Q: The target is a bacterial Suppressor of fused domain protein, possibly just one domain of it: MDIAEYKRRYGESDDAAPGWDAIDARLREVYGEQEPRHWGSLIKYILGGPDPLDGISAYECESGGKPHLHFCTYGYSSLYYDEESVGAECSKFGFEMTFRLATPLPPTEEPNWVLNLLNNLARYVFKSGRWFEPYHWIPANGPIRVDYPTDLVGLAFALDPALAPIDTPHGRVEFIQAFGITANELERLKSKAATCEQVIEGHRRSNPLMVTELDRQDAEPAAAPDPAT

The starting minibinder has 89 residues: MTLEEVENNPKFKELAEKLRERLIEYFEENGEEFSEEYFEEIKFAFIVAVASRFSEKSIKRQFGDSFIELLKAIGMLDELLDVIKELHN

In silico complex, binder last:
Amino acid sequence: MDIAEYKRRYGESDDAAPGWDAIDARLREVYGEQEPRHWGSLIKYILGGPDPLDGISAYECESGGKPHLHFCTYGYSSLYYDEESVGAECSKFGFEMTFRLATPLPPTEEPNWVLNLLNNLARYVFKSGRWFEPYHWIPANGPIRVDYPTDLVGLAFALDPALAPIDTPHGRVEFIQAFGITANELERLKSKAATCEQVIEGHRRSNPLMVTELDRQDAEPAAAPDPAT
Amino acid sequence: MTLEEVENNPKFKELAEKLRERLIEYFEENGEEFSEEYFEEIKFAFIVAVASRFSEKSIKRQFGDSFIELLKAIGMLDELLDVIKELHN
Repeated sequence: MDIAEYKRRYGESDDAAPGWDAIDARLREVYGEQEPRHWGSLIKYILGGPDPLDGISAYECESGGKPHLHFCTYGYSSLYYDEESVGAECSKFGFEMTFRLATPLPPTEEPNWVLNLLNNLARYVFKSGRWFEPYHWIPANGPIRVDYPTDLVGLAFALDPALAPIDTPHGRVEFIQAFGITANELERLKSKAATCEQVIEGHRRSNPLMVTELDRQDAEPAAAPDPAT
Repeated sequence: MTLEEVENNPKFKELAEKLRERLIEYFEENGEEFSEEYFEEIKFAFIVAVASRFSEKSIKRQFGDSFIELLKAIGMLDELLDVIKELHN
């Protein structure tokens, strides 16, 4: 889209959001007429609010045989009218983050811990200037859900299998999915006994959408002999 | 409009007083204690929405579904949208 067409299409609207619209259009291709649950912010980050993301949406998904919520962020990419961003190769950080959480549908509890997780990751990116690419991984420095008995203590990242990259008027946006990993998986990554690609692609055989399950444990063929109890 | 121009506008001041009254009633009806800090946060969100000429779509995007649900429950969504329309005509 050239600058003249961009101005014609968006320039007379006070609240134009070409980047946001492009993200929503991709999600509509997957979810059709489903309206997501959407969270925003009363105080924008630039005005002193605590969270750098402009929004997070969650869609209900039954695909892949695992009922789950599919979260998508708004704020790592350029969302609003911005003539200087027109024709850029990448839209700001060049991605939005997704996360898929196994849960009964409709959900029986508010996913506030997921919102906190996604906002914590965004604070890291915005403060450090470092970003995530497919097959990156990080420790979560504790369980990914506080006060829940989960073995998931790290995150691995890959392209979202259902959300192909988009071209926006502000540049390309990829959808990078976070996936919860166990202490054992994290230790294998730290020791280089496995690559992040090996961990993720190993899971994809039985979990093609990379749905995070809080109760997941490592598959152990047999328990070690019990020490004297 | 600037945030200061909105905050000082007489029509906006009328809207903000109505918001306060409706929130007080809402908290009383739900057995909750009215929070002046919470009111000031919502009022600031209203200032931003008016200053930027937000549509209902943009209000939902910026502030979320719970915010829209609250405004509908206290009868303030249409009031906000009417003031936005009036101040930008």

Where do they meet?

A: Structures and binding outcomes here are all computed predictions, not measurements. The target offers an acidic patch (Asp14, Asp15, Asp21, Asp24) with Trp20, a strand bearing Arg37 and His38, and a loop carrying Ser41, Leu42 and Lys44. The binder faces these mainly with helices 3 to 5 and their connecting loops.

Q: Is Arg53Tyr + Glu69Tyr predicted to bind less well than the starting baseline?

A: Yes, weaker binding is predicted. The binder's loop residue Arg53 forms a salt bridge with target Asp14, and Glu69 in helix 5 forms one with target Arg37. Neutral tyrosines sustain neither, which probably explains the decline.

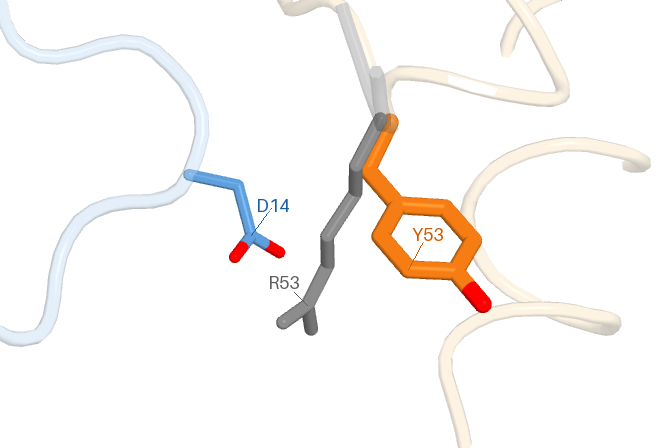
Arg53Tyr near target Asp14, with the old side chain gray, the new one orange and target residues blue. Each close-up shows one of several predicted models, with close polar atoms joined by dashes; only those that persist from model to model count as bonds in the text.

Q: Is Arg53Pro + Phe63Val expected to bind more weakly or more strongly?

A: The prediction is much weaker, and no reliable complex emerges. Proline removes the charge facing target Asp14 and constrains the loop, while valine shrinks the helix 4 side chain resting on target Leu42. Either could be responsible.

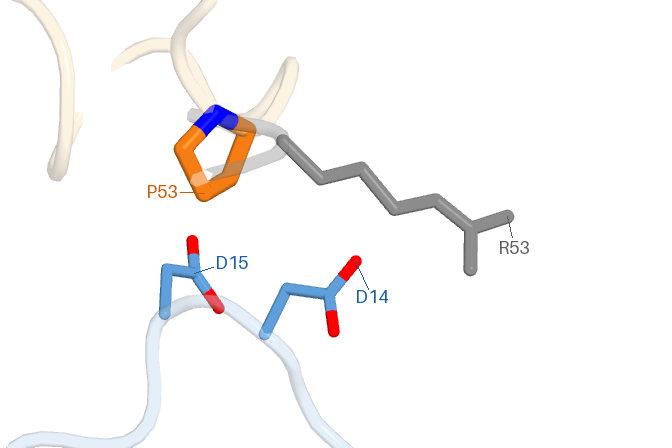
Arg53Pro beside target Asp14 and Asp15.

Q: What is the net effect of Glu41Gln + Lys60Arg?

A: A predicted gain, making this the baseline. In helix 3, uncharged Gln41 settles against target Leu42, which glutamate only grazed. In helix 4, Arg60 keeps lysine's salt bridge to target Glu35 and adds a hydrogen bond to the Pro36 backbone. Both may contribute.

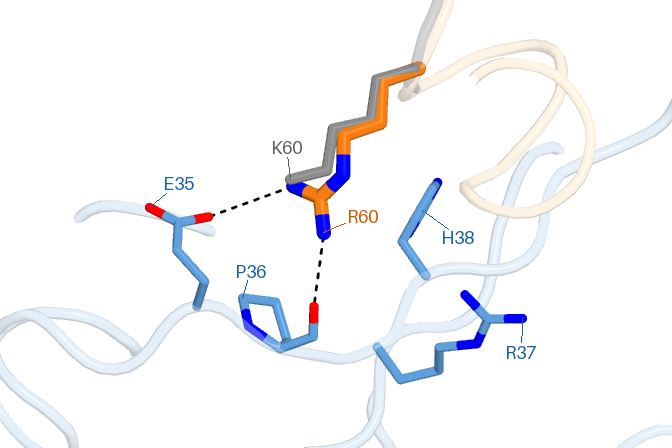
Lys60Arg with target Glu35, Pro36, Arg37 and His38.

Q: What happens when the binder carries Asp65Ser?

A: Predicted binding stays level, and Asp65 remains. Serine at this helix 5 position gives up a salt bridge to target Arg37 but keeps the hydrogen bonds to the His38 backbone, suggesting that these matter more than the charge.

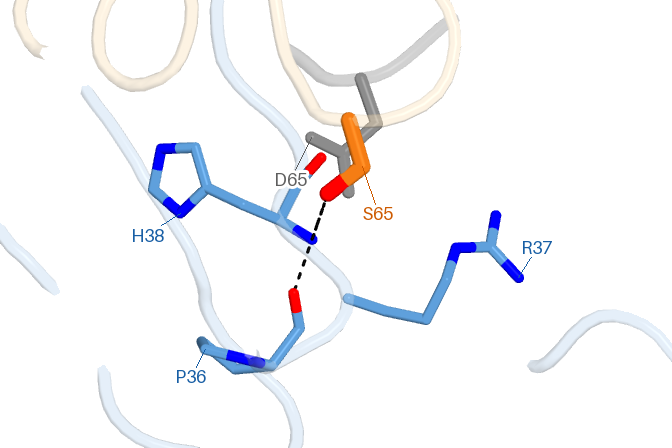
Asp65Ser beside target Pro36, Arg37 and His38.

Q: Is Asp65Glu + Glu69Gln expected to bind less well?

A: Yes, far weaker binding is expected, with no dependable placement. Glutamate's extra length may disturb the bonding to target His38, while glutamine removes a charge paired with target Arg37. Their effects cannot be separated.

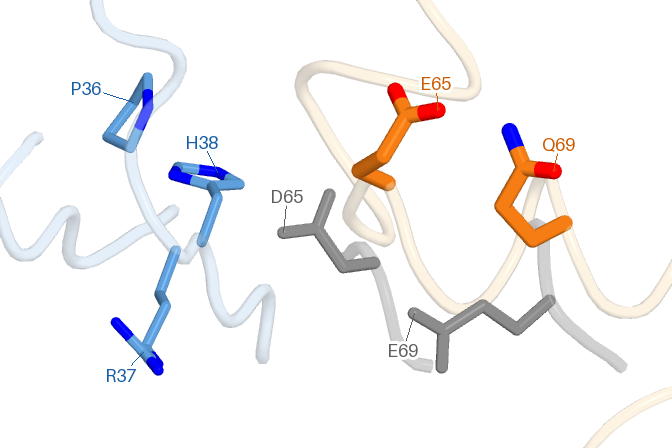
Asp65Glu + Glu69Gln with target Pro36, Arg37 and His38.

Q: Is Arg61Gln predicted to bind more weakly or more strongly?

A: It is predicted to be much weaker; this mutation alone leaves the binder without a convincing position. From helix 4, Arg61 lies against target Trp20, forms salt bridges with Asp21 and Asp24, and hydrogen-bonds with His38. Shorter, neutral glutamine presumably cannot hold that network together.

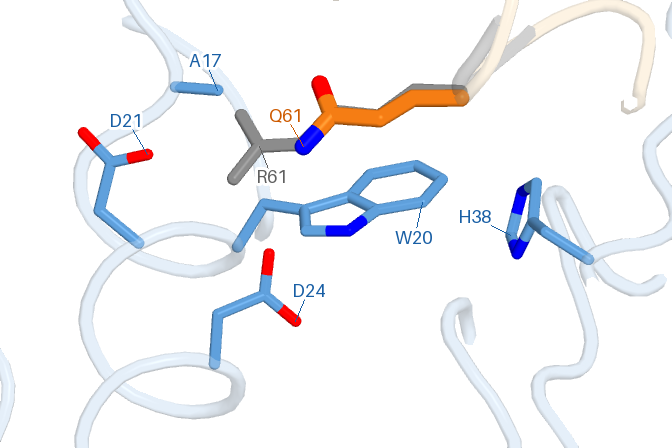
Arg61Gln laid onto the earlier design's pose, with target Trp20, Asp21, Asp24 and His38.

Q: What is the net effect of Arg53Asp + Gly64Ser?

A: A large predicted loss, with the complex unresolved. Aspartate brings a negative charge toward target Asp14. Binder Gly64, in the turn between helices 4 and 5, skims target His38, Trp39 and Gly40, where a side chain may fit poorly.

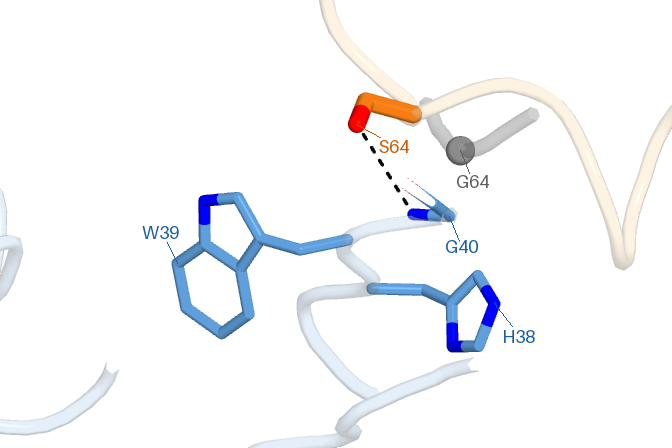
Gly64Ser beside target His38, Trp39 and Gly40.

Q: What happens with Ala45Leu + Gly64Ser?

A: Predicted binding deteriorates sharply. In helix 3, Leu45 presses on target Leu42, which alanine hardly reaches, and Ser64 meets target Trp39 and hydrogen-bonds to the Gly40 backbone. Yet binder Ser55 and Ser58 lose hydrogen bonds to target Asp15, so the added bulk may shift the binder.

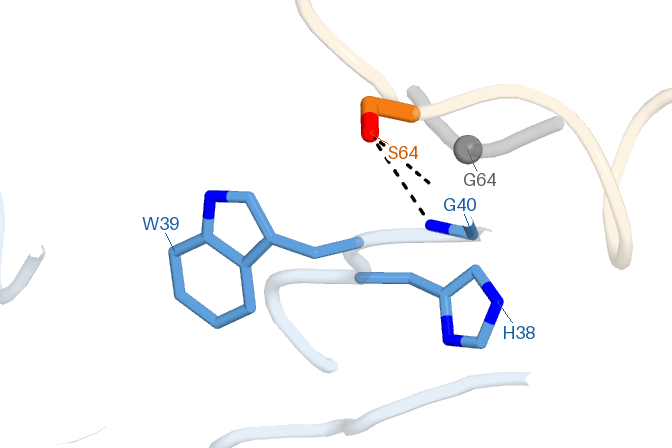
Gly64Ser with target His38, Trp39 and Gly40.

Q: Is Gln62Met expected to bind less well?

A: No, better binding is expected, and this becomes the baseline. The helix 4 residue loses its side-chain hydrogen bond to target Ser41, but keeps the backbone pairing there and its packing on target Lys44. It gains a backbone hydrogen bond to Lys44 and reaches target Tyr80, whose ring plausibly suits a flexible, nonpolar neighbor.

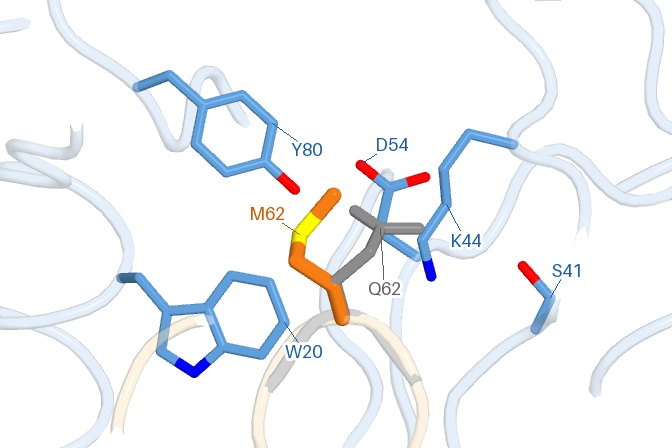
Gln62Met among target Trp20, Ser41, Lys44, Asp54 and Tyr80.

Q: Is Phe63Tyr expected to bind more weakly or more strongly?

A: Probably neither; the predictions are roughly equal, so Phe63 stays. Both rings rest on target Leu42, and the hydroxyl finds no evident partner.

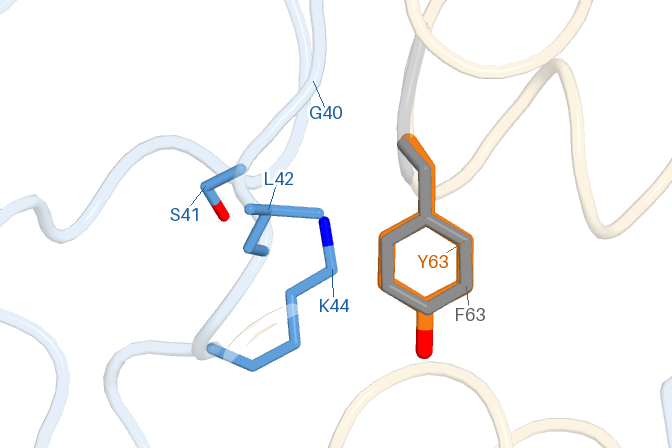
Phe63Tyr beside target Ser41, Leu42 and Lys44.

Q: What is the net effect of Met62Gln + Phe63Tyr?

A: A predicted loss. Tyr63 still covers target Leu42, but Gln62 gives up the contact with target Tyr80 and the backbone bond to target Lys44. Since Phe63Tyr alone is neutral, losing methionine is the likely cause.

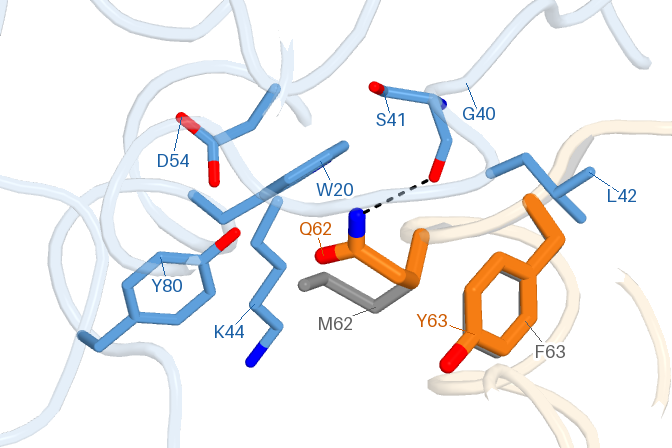
Met62Gln + Phe63Tyr with target Ser41, Leu42, Lys44 and Tyr80.

Q: What happens with Ala45Ile + Arg61Tyr?

A: Modeled binding deteriorates greatly, and no trustworthy arrangement appears. Tyrosine cannot replace arginine's salt bridges to target Asp21 and Asp24, echoing Arg61Gln. Isoleucine near target Leu42 may add to the problem.

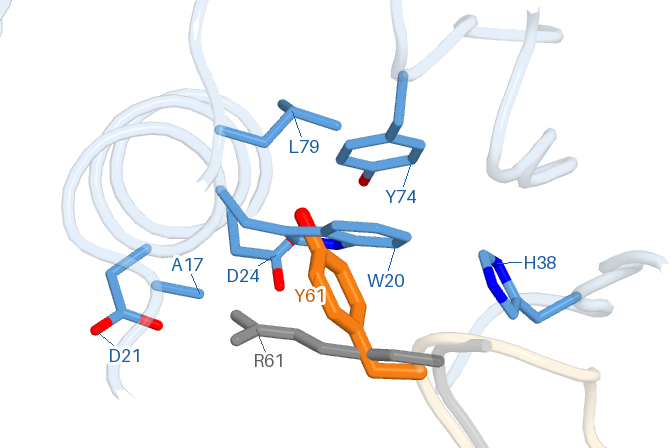
Arg61Tyr laid onto the earlier design's pose, with target Trp20, Asp21, Asp24 and His38.

Q: Is Ala45Val + Gly64Ala predicted to bind less well?

A: Yes, much weaker binding is predicted, without a settled complex. Both enlarge small residues at the edge of contact, near target Leu42 and Trp39 respectively. Crowding is plausible, as is strain in a turn that needs glycine, but neither position is varied alone.

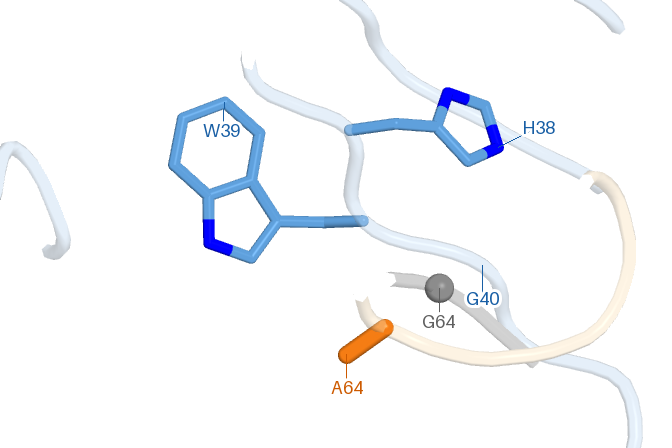
Gly64Ala beside target His38, Trp39 and Gly40.

Q: Is Phe44Leu + Phe63Tyr predicted to bind more weakly or more strongly?

A: The prediction is stronger, and both enter the baseline. In helix 3, binder Phe44 touches target Ile43 and Leu47, whereas leucine makes no lasting contact. However, Tyr63 now lies against target Lys44 as well as Leu42, and binder Gln41 meets Leu42 and Ile43. Given that Phe63Tyr alone is neutral, the smaller leucine may let its neighbors seat better.

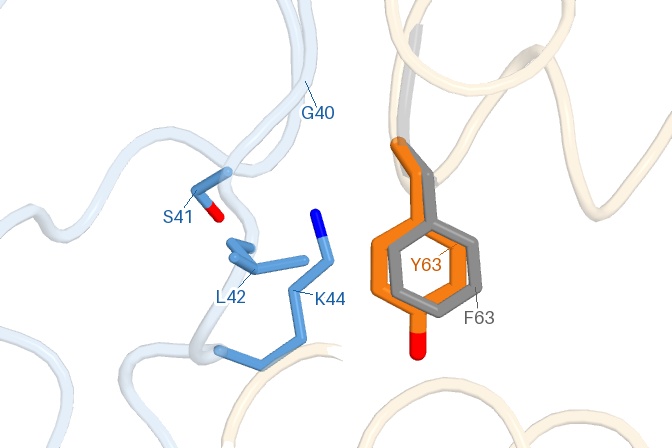
Phe63Tyr with target Gly40, Ser41, Leu42 and Lys44.

Q: What is the net effect of Phe54Tyr + Ser58Val?

A: A predicted loss. In the binder's loop, Tyr54 drops phenylalanine's contact with target Asp15. Val58 in helix 4 still touches that aspartate but has no hydroxyl to bond with it, and binder Ser55 loses its hydrogen bonds there too. The carboxylate seems to need these donors.

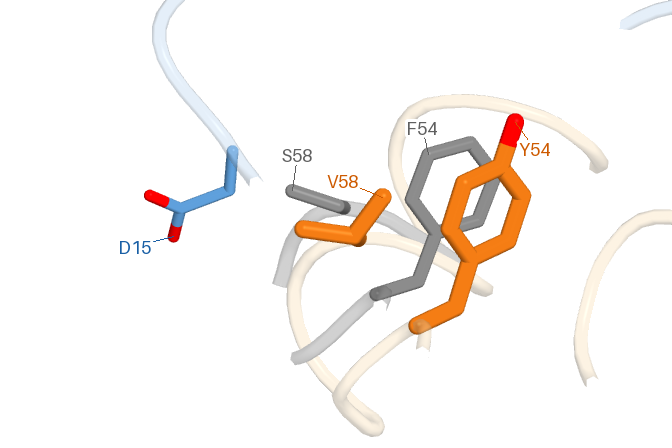
Phe54Tyr + Ser58Val around target Asp15.

Q: What happens with Ser52Lys + Asp65Ser?

A: Predicted binding deteriorates. At the end of helix 3, Lys52 only brushes target Asp14 and Asp15, as serine does, while Ser65 keeps the bonds to target His38. Binder Tyr63 slips off target Lys44. The earlier neutral Asp65Ser casts suspicion on lysine, but the contacts offer no clear explanation.

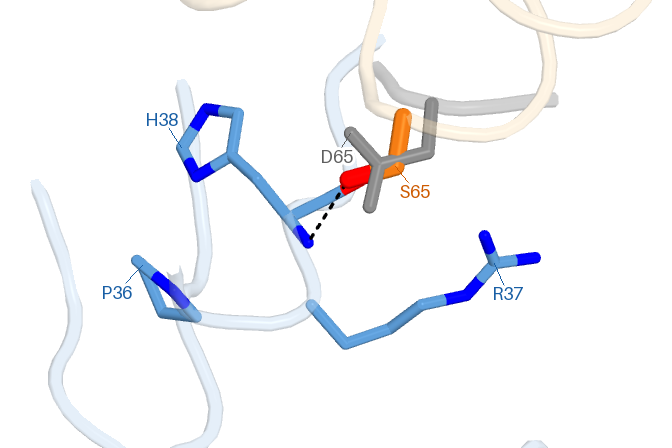
Asp65Ser with target Pro36, Arg37 and His38.

Q: Is Tyr38Leu + Arg53Gly expected to bind less well?

A: Yes, weaker binding is expected. Binder Tyr38 in helix 3 rests on target Leu42, which the smaller leucine scarcely reaches, and glycine forfeits the salt bridge to target Asp14. Either loss could matter.

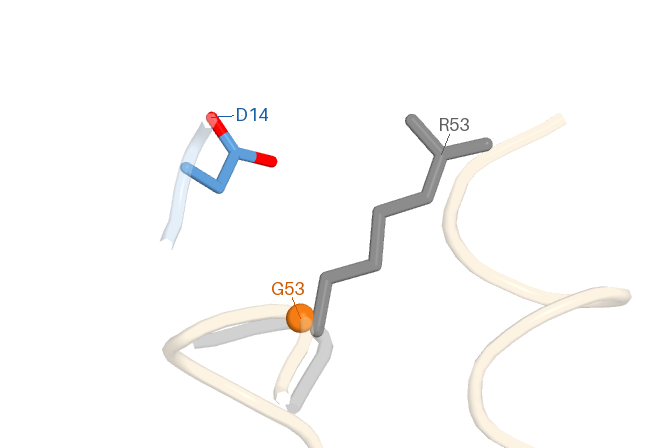
Arg53Gly near target Asp14.

Q: Which design is best overall?

A: The one carrying Glu41Gln + Phe44Leu + Lys60Arg + Gln62Met + Phe63Tyr. It has a confidently modeled interface and is predicted to bind far better than the start: MTLEEVENNPKFKELAEKLRERLIEYFEENGEEFSEEYFEQIKLAFIVAVASRFSEKSIRRMYGDSFIELLKAIGMLDELLDVIKELHN

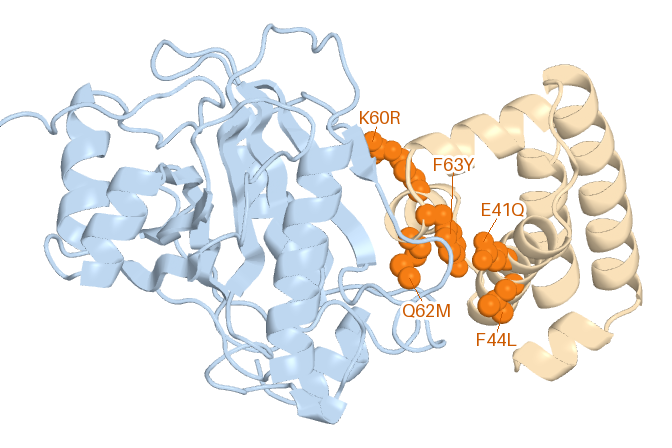
The final complex, with the target pale blue, the binder pale orange and side chains that differ from the start as orange spheres.

Q: What does this target want from a binder?

A: The predictions favor positive charges facing its acidic residues. The clearest case is binder Arg61, spanning target Asp21 and Asp24 beside Trp20. Binder Arg53 pairs with target Asp14 and Arg60 with target Glu35, while binder Ser55 and Ser58, next to Phe54, supply hydrogen bonds to target Asp15.

They also favor covering target Leu42 with binder Tyr38, Gln41, Ile42, Phe67 and an aromatic ring at 63, with leucine preferred at binder position 44 when Tyr63 is present. Binder position 62 does better with methionine, reaching target Lys44 and Tyr80, and position 65 suits a short polar residue bonding to the target's His38 backbone.

They argue against replacing Arg61 and, less firmly because those mutations come in pairs, against removing Arg53 or the Ser58 hydroxyl, lengthening Asp65, or enlarging Ala45 or Gly64 in the binder.